Q: What is the target, and what is the starting design?

A: The target is a mycobacterial adenylate and guanylate cyclase catalytic domain protein, and the binder is a helical minibinder of 67 residues. All structures and rankings here come from computer prediction, not from measurement.

Q: Here is the target sequence: MILFSDIEESTALNERIGDRAWVKLLGEHDKLVRRLVKNYGGHVVKSQGDGFMIAFSQAEQAVRCAIDIQHAMHNEAKRRRRNGFRVRIGIHMGRSVRRGDDLFGRNVAMAARVAGEAAGGEILVSKPVCDAIRDCADISVDEGREAELKGFTGAHRLYAVKAAA

And the starting binder: MTEDELDELFQKGFRAAMERNERAVREYARLGRENGLPEAQVEFFEEVGNGLSDEEFEAKLRALFSA

Predicted structure:
Amino acid sequence: MILFSDIEESTALNERIGDRAWVKLLGEHDKLVRRLVKNYGGHVVKSQGDGFMIAFSQAEQAVRCAIDIQHAMHNEAKRRRRNGFRVRIGIHMGRSVRRGDDLFGRNVAMAARVAGEAAGGEILVSKPVCDAIRDCADISVDEGREAELKGFTGAHRLYAVKAAA
Amino acid sequence: MTEDELDELFQKGFRAAMERNERAVREYARLGRENGLPEAQVEFFEEVGNGLSDEEFEAKLRALFSA
């Protein structure tokens, strides 16, 4: 499972608070994200600026981690007041092998495109992820929406996670 | 082995690698090489199966994601 996150409107936030406060904010954000990722058995594969690429072995780990990240961001936004921000999260997994070809890089690109469709505070998942979590009683998803993803043919149905009891 | 079975083999091996189960990963590396997994995927399993520090594992995982 590949999870991408980034800060909604990060450039505008950086400009508003200045570079020194921005670097401090990124450091605090990085620590928080890495702590939650570790709690769910994930690995931060890459981090650059405000963005993270995170790998998980199971879909439910990735989705539950994403839910907790969004909950933590919500609480931090209240504490930060005017310096509050939201993150957008996309989760994808697909075939890694087709006709002897390694599709791993394509799945990484897809995950990034899924995250790009998410609003701040939203968790979007691709259909394979949605299918993998269907039996998790504590996780629900919406009816989905169609999106055309840059670099990928056809319409793709993406589902927003709803943290239901 | 069918394409679906080969993909399933990769998914199981990747799960074992993420859990740092070196013994299982070595078996998946062997099966992957015998059954035609892409070289980058087999090499990843072989390297994890031989034991990696956390830093080395993250570097190899990053390399796999870039392949």

How does the binder sit?

A: Its first and fourth helices make most of the contacts. Along the first, E3, D4, L6, D7 and F10 follow the target's loop from R95 to R99, while F14 meets the target's F104, and R15 and M18 reach its S57. The fourth lays F57, L61, R62, L64 and F65 across a largely nonpolar patch that includes the target's H43, V45 and F104. The binder's P38 and Q41 lie against the target's D102. This design is the first baseline, and any variant that outranks the baseline replaces it.

Q: What happens with D7S, P38T and L64A together?

A: The variant ranks far lower, and its position on the target becomes uncertain. In the baseline, D7 hydrogen-bonds to the backbone of the target's S96 and V97, loop residue P38 rests against its V97 and D102, and L64 touches its F104. Serine and alanine have less reach, and threonine frees the loop backbone, but no edit can be singled out.

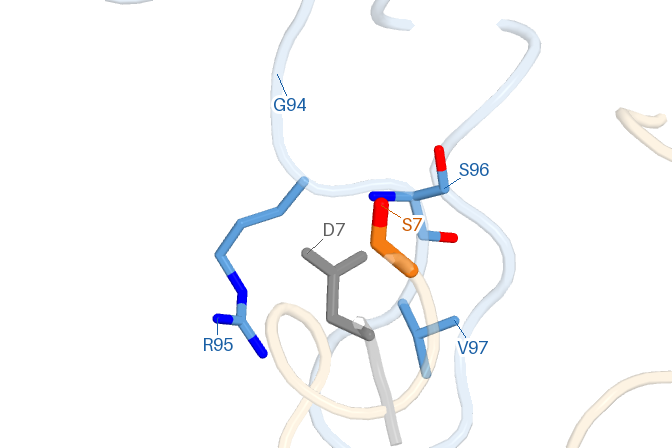
D7S near the target's G94, R95, S96 and V97, overlaid on the baseline pose, with the old side chain gray, the new one orange and target residues blue. Dashes in these pictures mark polar contacts in a single prediction; some don't hold up in repeat predictions, and the text doesn't count them.

Q: And L61R, in the fourth helix?

A: It ranks far lower, with no reliable placement. Leucine lies against the target's H43 and V45, and a long, charged arginine probably cannot settle into that partly greasy spot.

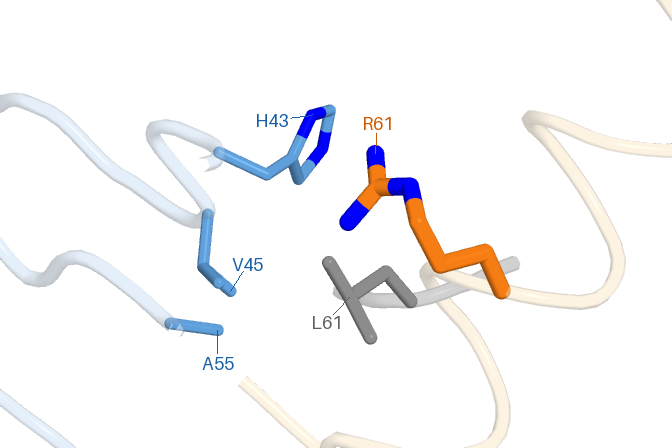
L61R beside the target's H43, V45 and A55.

Q: What about D54N with F65R?

A: That pair also ranks far lower, and the binding mode is unresolved. The binder's D54 has no consistent target contact, whereas F65 nestles among the target's I2, V45, M53, A55, F104 and V108. Putting a charge in that hydrophobic pocket is the likelier cause, though this pair cannot establish it.

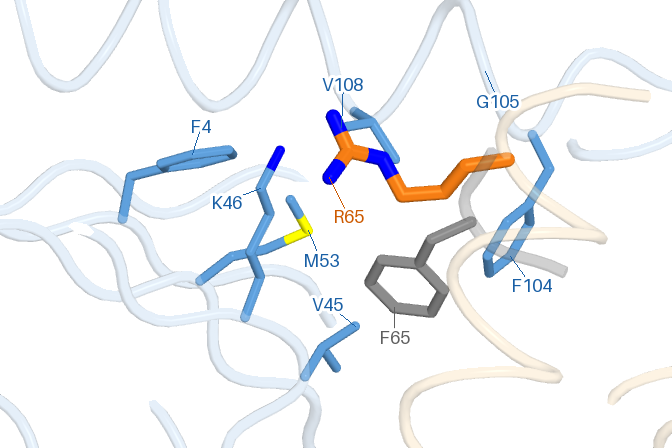
F65R overlaid on the baseline pose, near the target's V45, M53, F104 and V108.

Q: Suppose F65R comes with M18A and Q41L.

A: The result ranks far lower, without a dependable pose. Besides the pocket change, alanine removes the methionine that spans the target's H43, A55, F56 and S57. Leucine's side chain cannot make the hydrogen bonds that Q41, in the third helix, forms with the target's S96 backbone and D102. Any of these could contribute.

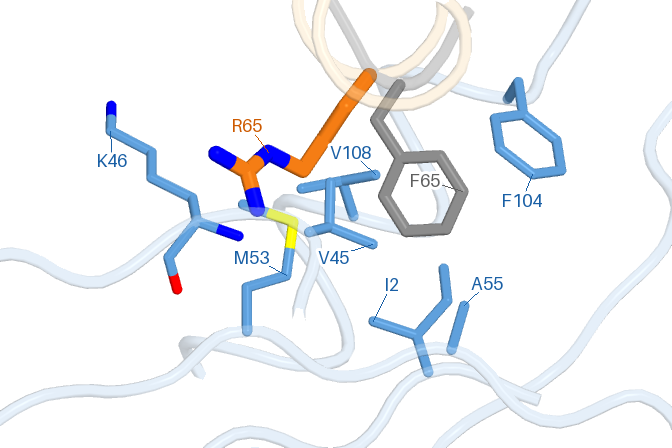
F65R overlaid on the baseline pose, near the target's I2, V45, M53, A55 and F104.

Q: What does Q41E do alone?

A: It ranks far lower, and the prediction no longer settles on an arrangement. Glutamate keeps glutamine's shape but replaces a hydrogen-bond donor with a negative charge. Beside the target's acidic D102, that probably turns attraction into repulsion.

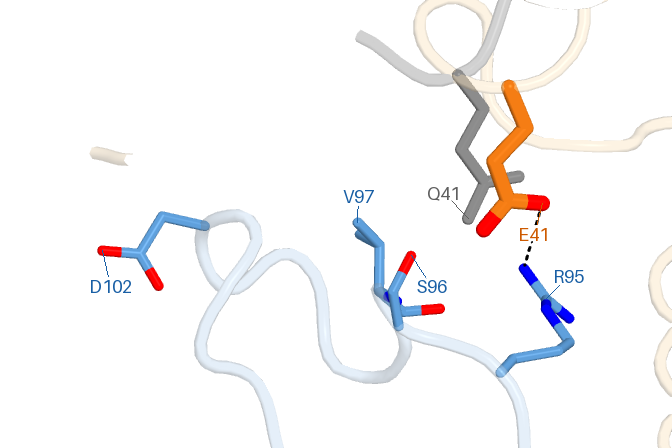
Q41E with the target's R95, S96, V97 and D102.

Q: How does F14V fare in the first helix?

A: Far lower than the baseline, with the docking left in doubt. The binder's phenylalanine touches the target's F104. Valine is also hydrophobic, but it is probably too short to fill the space, and its branched shape suits a helix less well.

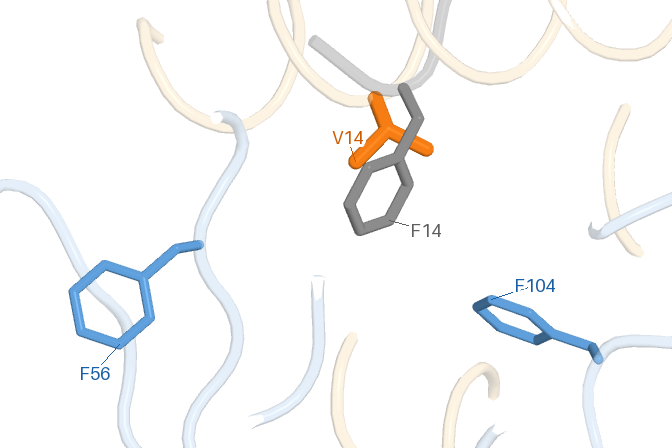
F14V near the target's F56 and F104.

Q: And F14Y combined with F65N?

A: This variant ranks lower. Tyrosine meets the target's S57 instead of F104, and the small, polar asparagine only grazes the pocket that F65 filled. Elsewhere, D7 loses its hydrogen bond to the target's V97 backbone, and P38 and Q41 lose contacts with its D102. The underfilled pocket is a plausible cause, but tyrosine's share is unknown.

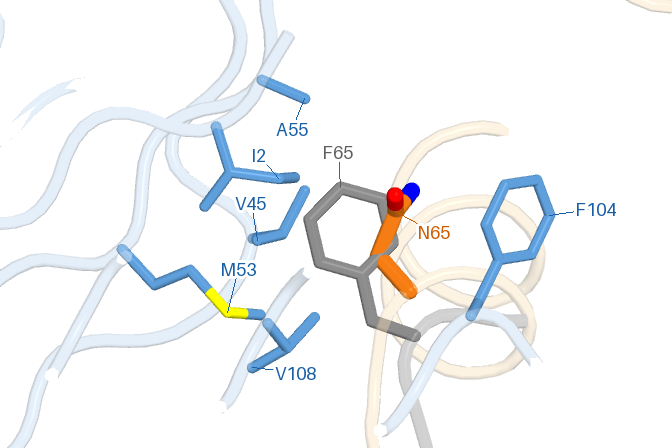
F65N among the target's I2, V45, M53, A55, F104 and V108.

Q: What comes of D7N, P38L and F65H?

A: Together they rank far lower and cannot be placed with confidence. Asparagine removes D7's charge beside the target's R95, leucine replaces the rigid proline next to its V97, and histidine offers the hydrophobic pocket a smaller, more polar ring. Their separate effects are unclear.

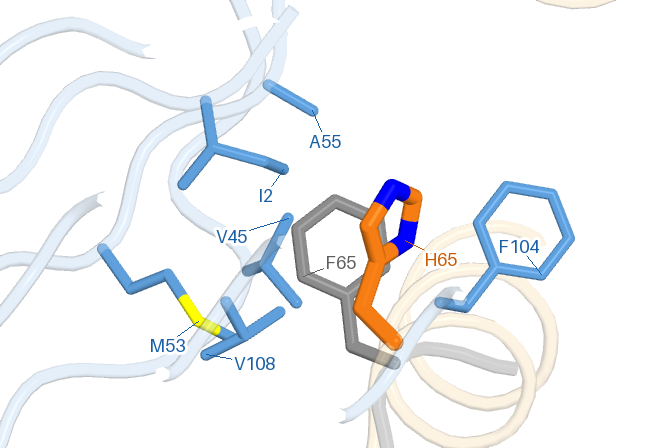
F65H among the target's I2, V45, M53, A55, F104 and V108.

Q: How about D4E and K12R, both in the first helix?

A: The pair ranks higher and becomes the baseline. D4's salt bridge to the target's R95 gives way to a glancing contact from E4, and position 12 has no lasting target contact either way. The binder's Q11 gains a hydrogen bond to the target's S96, P38 reaches its D101, and F14 shifts from its F104 to S57, while Q41 loses the bond to D102. These mixed changes do not clearly explain the gain.

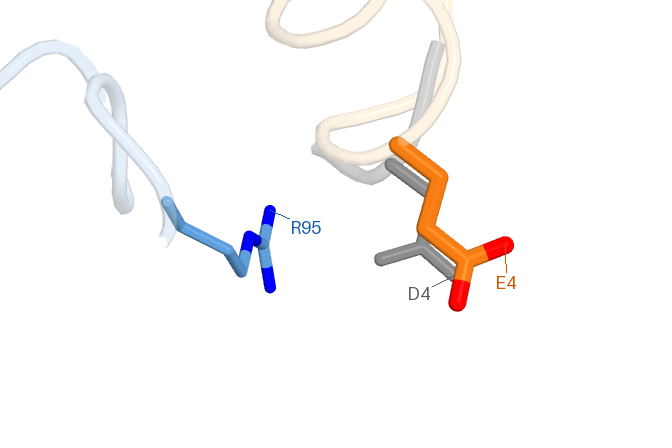
D4E beside the target's R95.

Q: With those carried forward, what does E3R do?

A: It ranks far lower, leaving no trustworthy pose. In this baseline, E3 forms a salt bridge with the target's R95, lies against its R98 and R99, and hydrogen-bonds to the R99 backbone. Another arginine in that positive cluster is probably repelled.

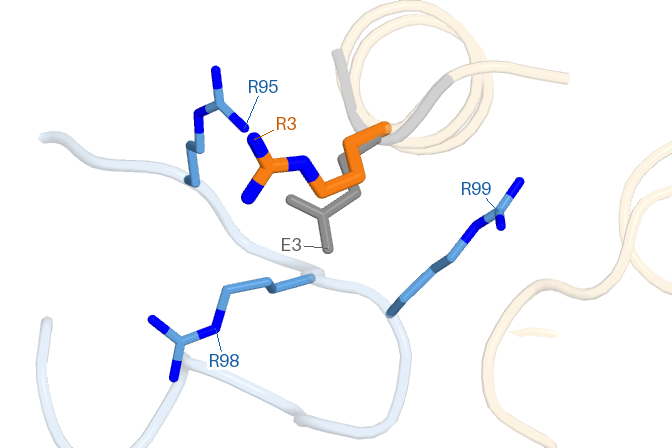
E3R with the target's R95, R98 and R99.

Q: And R15I, further along that helix?

A: The variant ranks lower. Arginine reaches the target's S57 and Q58, but isoleucine touches only S57, and the return of Q41's hydrogen bond to the target's D102 does not compensate. A long, polar side chain seems better suited to this polar loop.

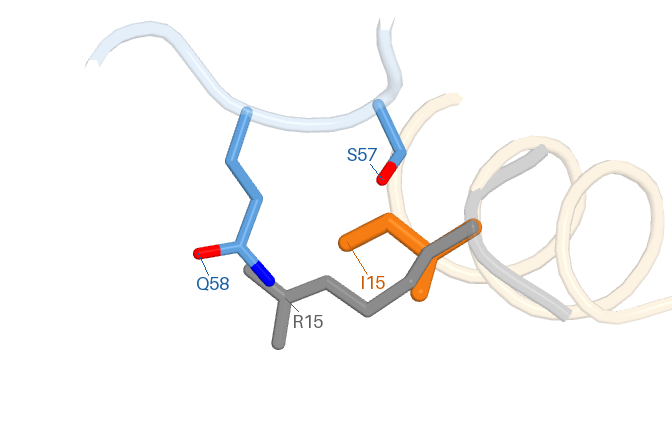
R15I beside the target's S57 and Q58.

Q: What about M18L with R62V?

A: They rank far lower, and the binder's location is uncertain. Branched leucine may not follow methionine's path along the target's H43, A55, F56 and S57. Valine's side chain cannot hydrogen-bond to the target's V45 backbone as R62 does. Either loss could matter.

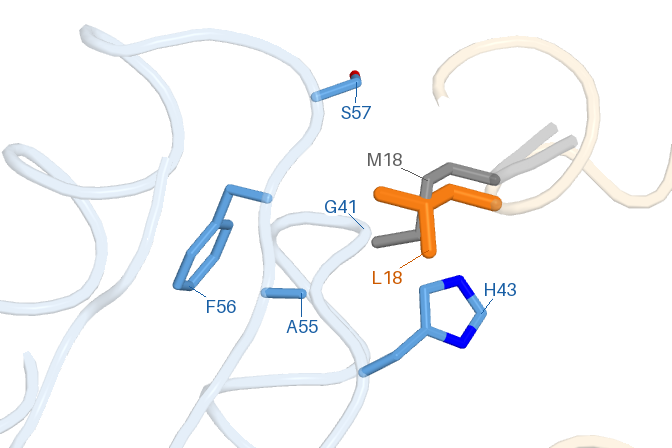
M18L near the target's H43, A55, F56 and S57.

Q: What does F65R do by itself?

A: It ranks far lower, again without a settled binding mode. This edit alone is therefore enough to disrupt the predicted complex, most likely because the nonpolar pocket around the target's V45, M53 and F104 offers a charge no partner.

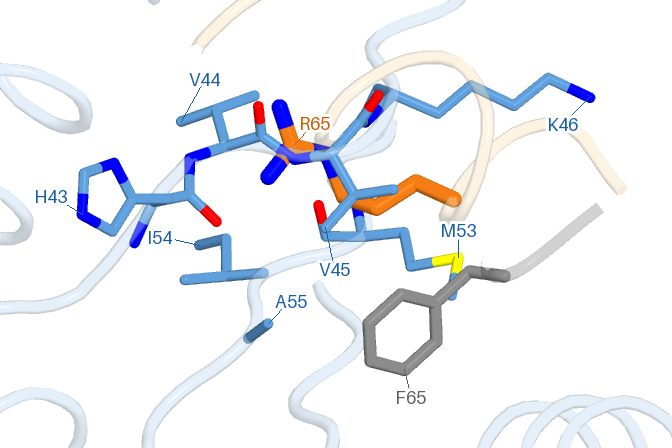
F65R overlaid on the baseline pose, near the target's H43, V45, K46, M53 and A55.

Q: How do F14W, E43Q and A59E fare together?

A: They rank far higher, and all three enter the baseline. Where F14 touched the target's S57, tryptophan lies against its A55, M93 and F104 and hydrogen-bonds to its F56 backbone. The binder's positions 43 and 59 make no regular target contact before or after, so the larger ring with its NH donor is the likeliest explanation, though it is not isolated.

Around it, the binder's Q11 moves its hydrogen bond from the target's S96 to the G94 backbone, E19 reaches S57, and Q41 regains its bond to D102. R15 loses touch with the target's S57, and M18 with its A55.

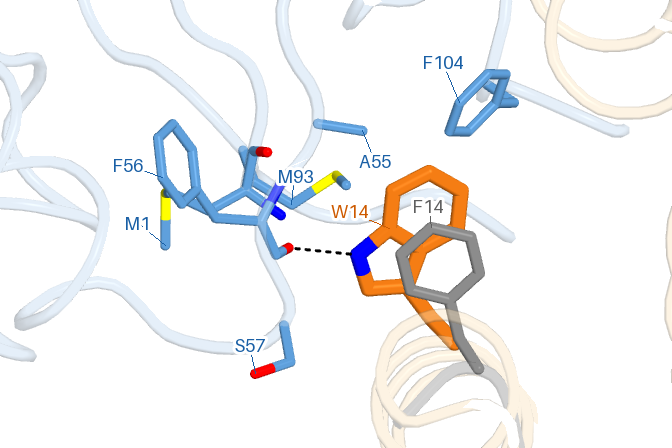
F14W among the target's A55, F56, S57, M93 and F104.

Q: And L64F on that background?

A: It ranks higher and is carried forward. Both side chains touch the target's F104 from the fourth helix, so there is no new partner. The broader aromatic face probably fits that ring better.

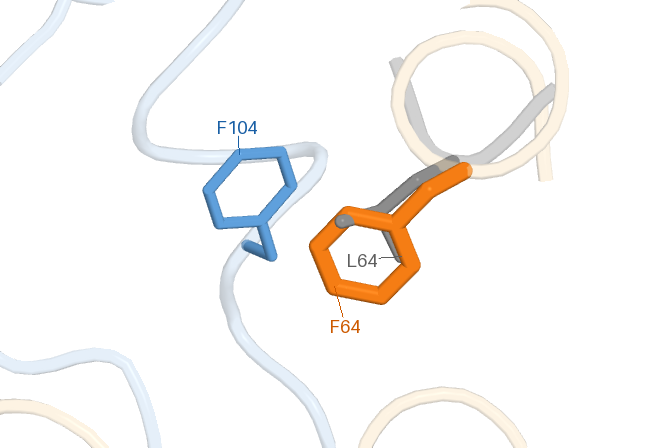
L64F beside the target's F104.

Q: What happens with M18A and R62E?

A: This combination ranks far lower, with no convincing placement. Alanine gives up methionine's reach to the target's F56 and S57. Glutamate reverses R62's charge and cannot donate a side-chain hydrogen bond to the target's V45 backbone. The blame cannot be divided between them.

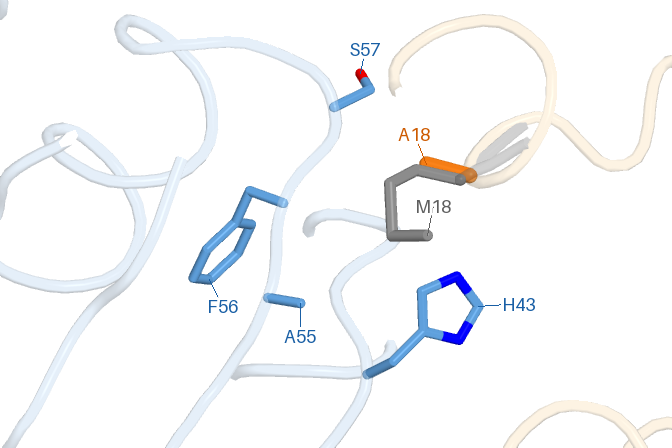
M18A overlaid on the baseline pose, near the target's H43, A55, F56 and S57.

Q: Which design is best overall?

A: The one carrying D4E, K12R, F14W, E43Q, A59E and L64F. It ranks far higher than the start, and its interface is confidently predicted, with E4 now forming a salt bridge to the target's R95.

Its sequence is: MTEEELDELFQRGWRAAMERNERAVREYARLGRENGLPEAQVQFFEEVGNGLSDEEFEEKLRAFFSA

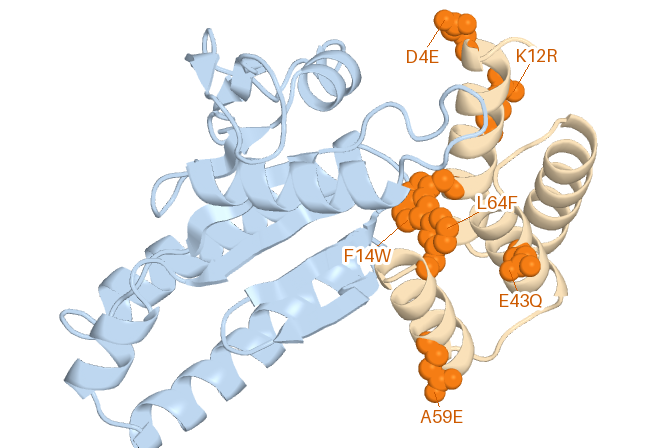
The final complex, with the target pale blue, the binder pale orange and side chains that differ from the start as orange spheres.

Q: So what does this target want from a binder?

A: The predictions favor large hydrophobic side chains on and around the target's F104. That means phenylalanine at binder position 65 to fill the pocket, phenylalanine at 64, leucine at 61 against the target's H43 and V45, and probably tryptophan at 14, which also bonds to the target's backbone.

At the polar edges, they favor glutamate at binder position 3 near the target's arginines, neutral glutamine at 41 beside its D102, and arginine at 15 reaching its Q58. The binder's D7, M18, P38 and R62 look worth keeping, although they change only in combinations.

They disfavor arginine at 61 or 65, a small side chain like valine at 14, isoleucine at 15, and like charges facing each other at 3 or 41.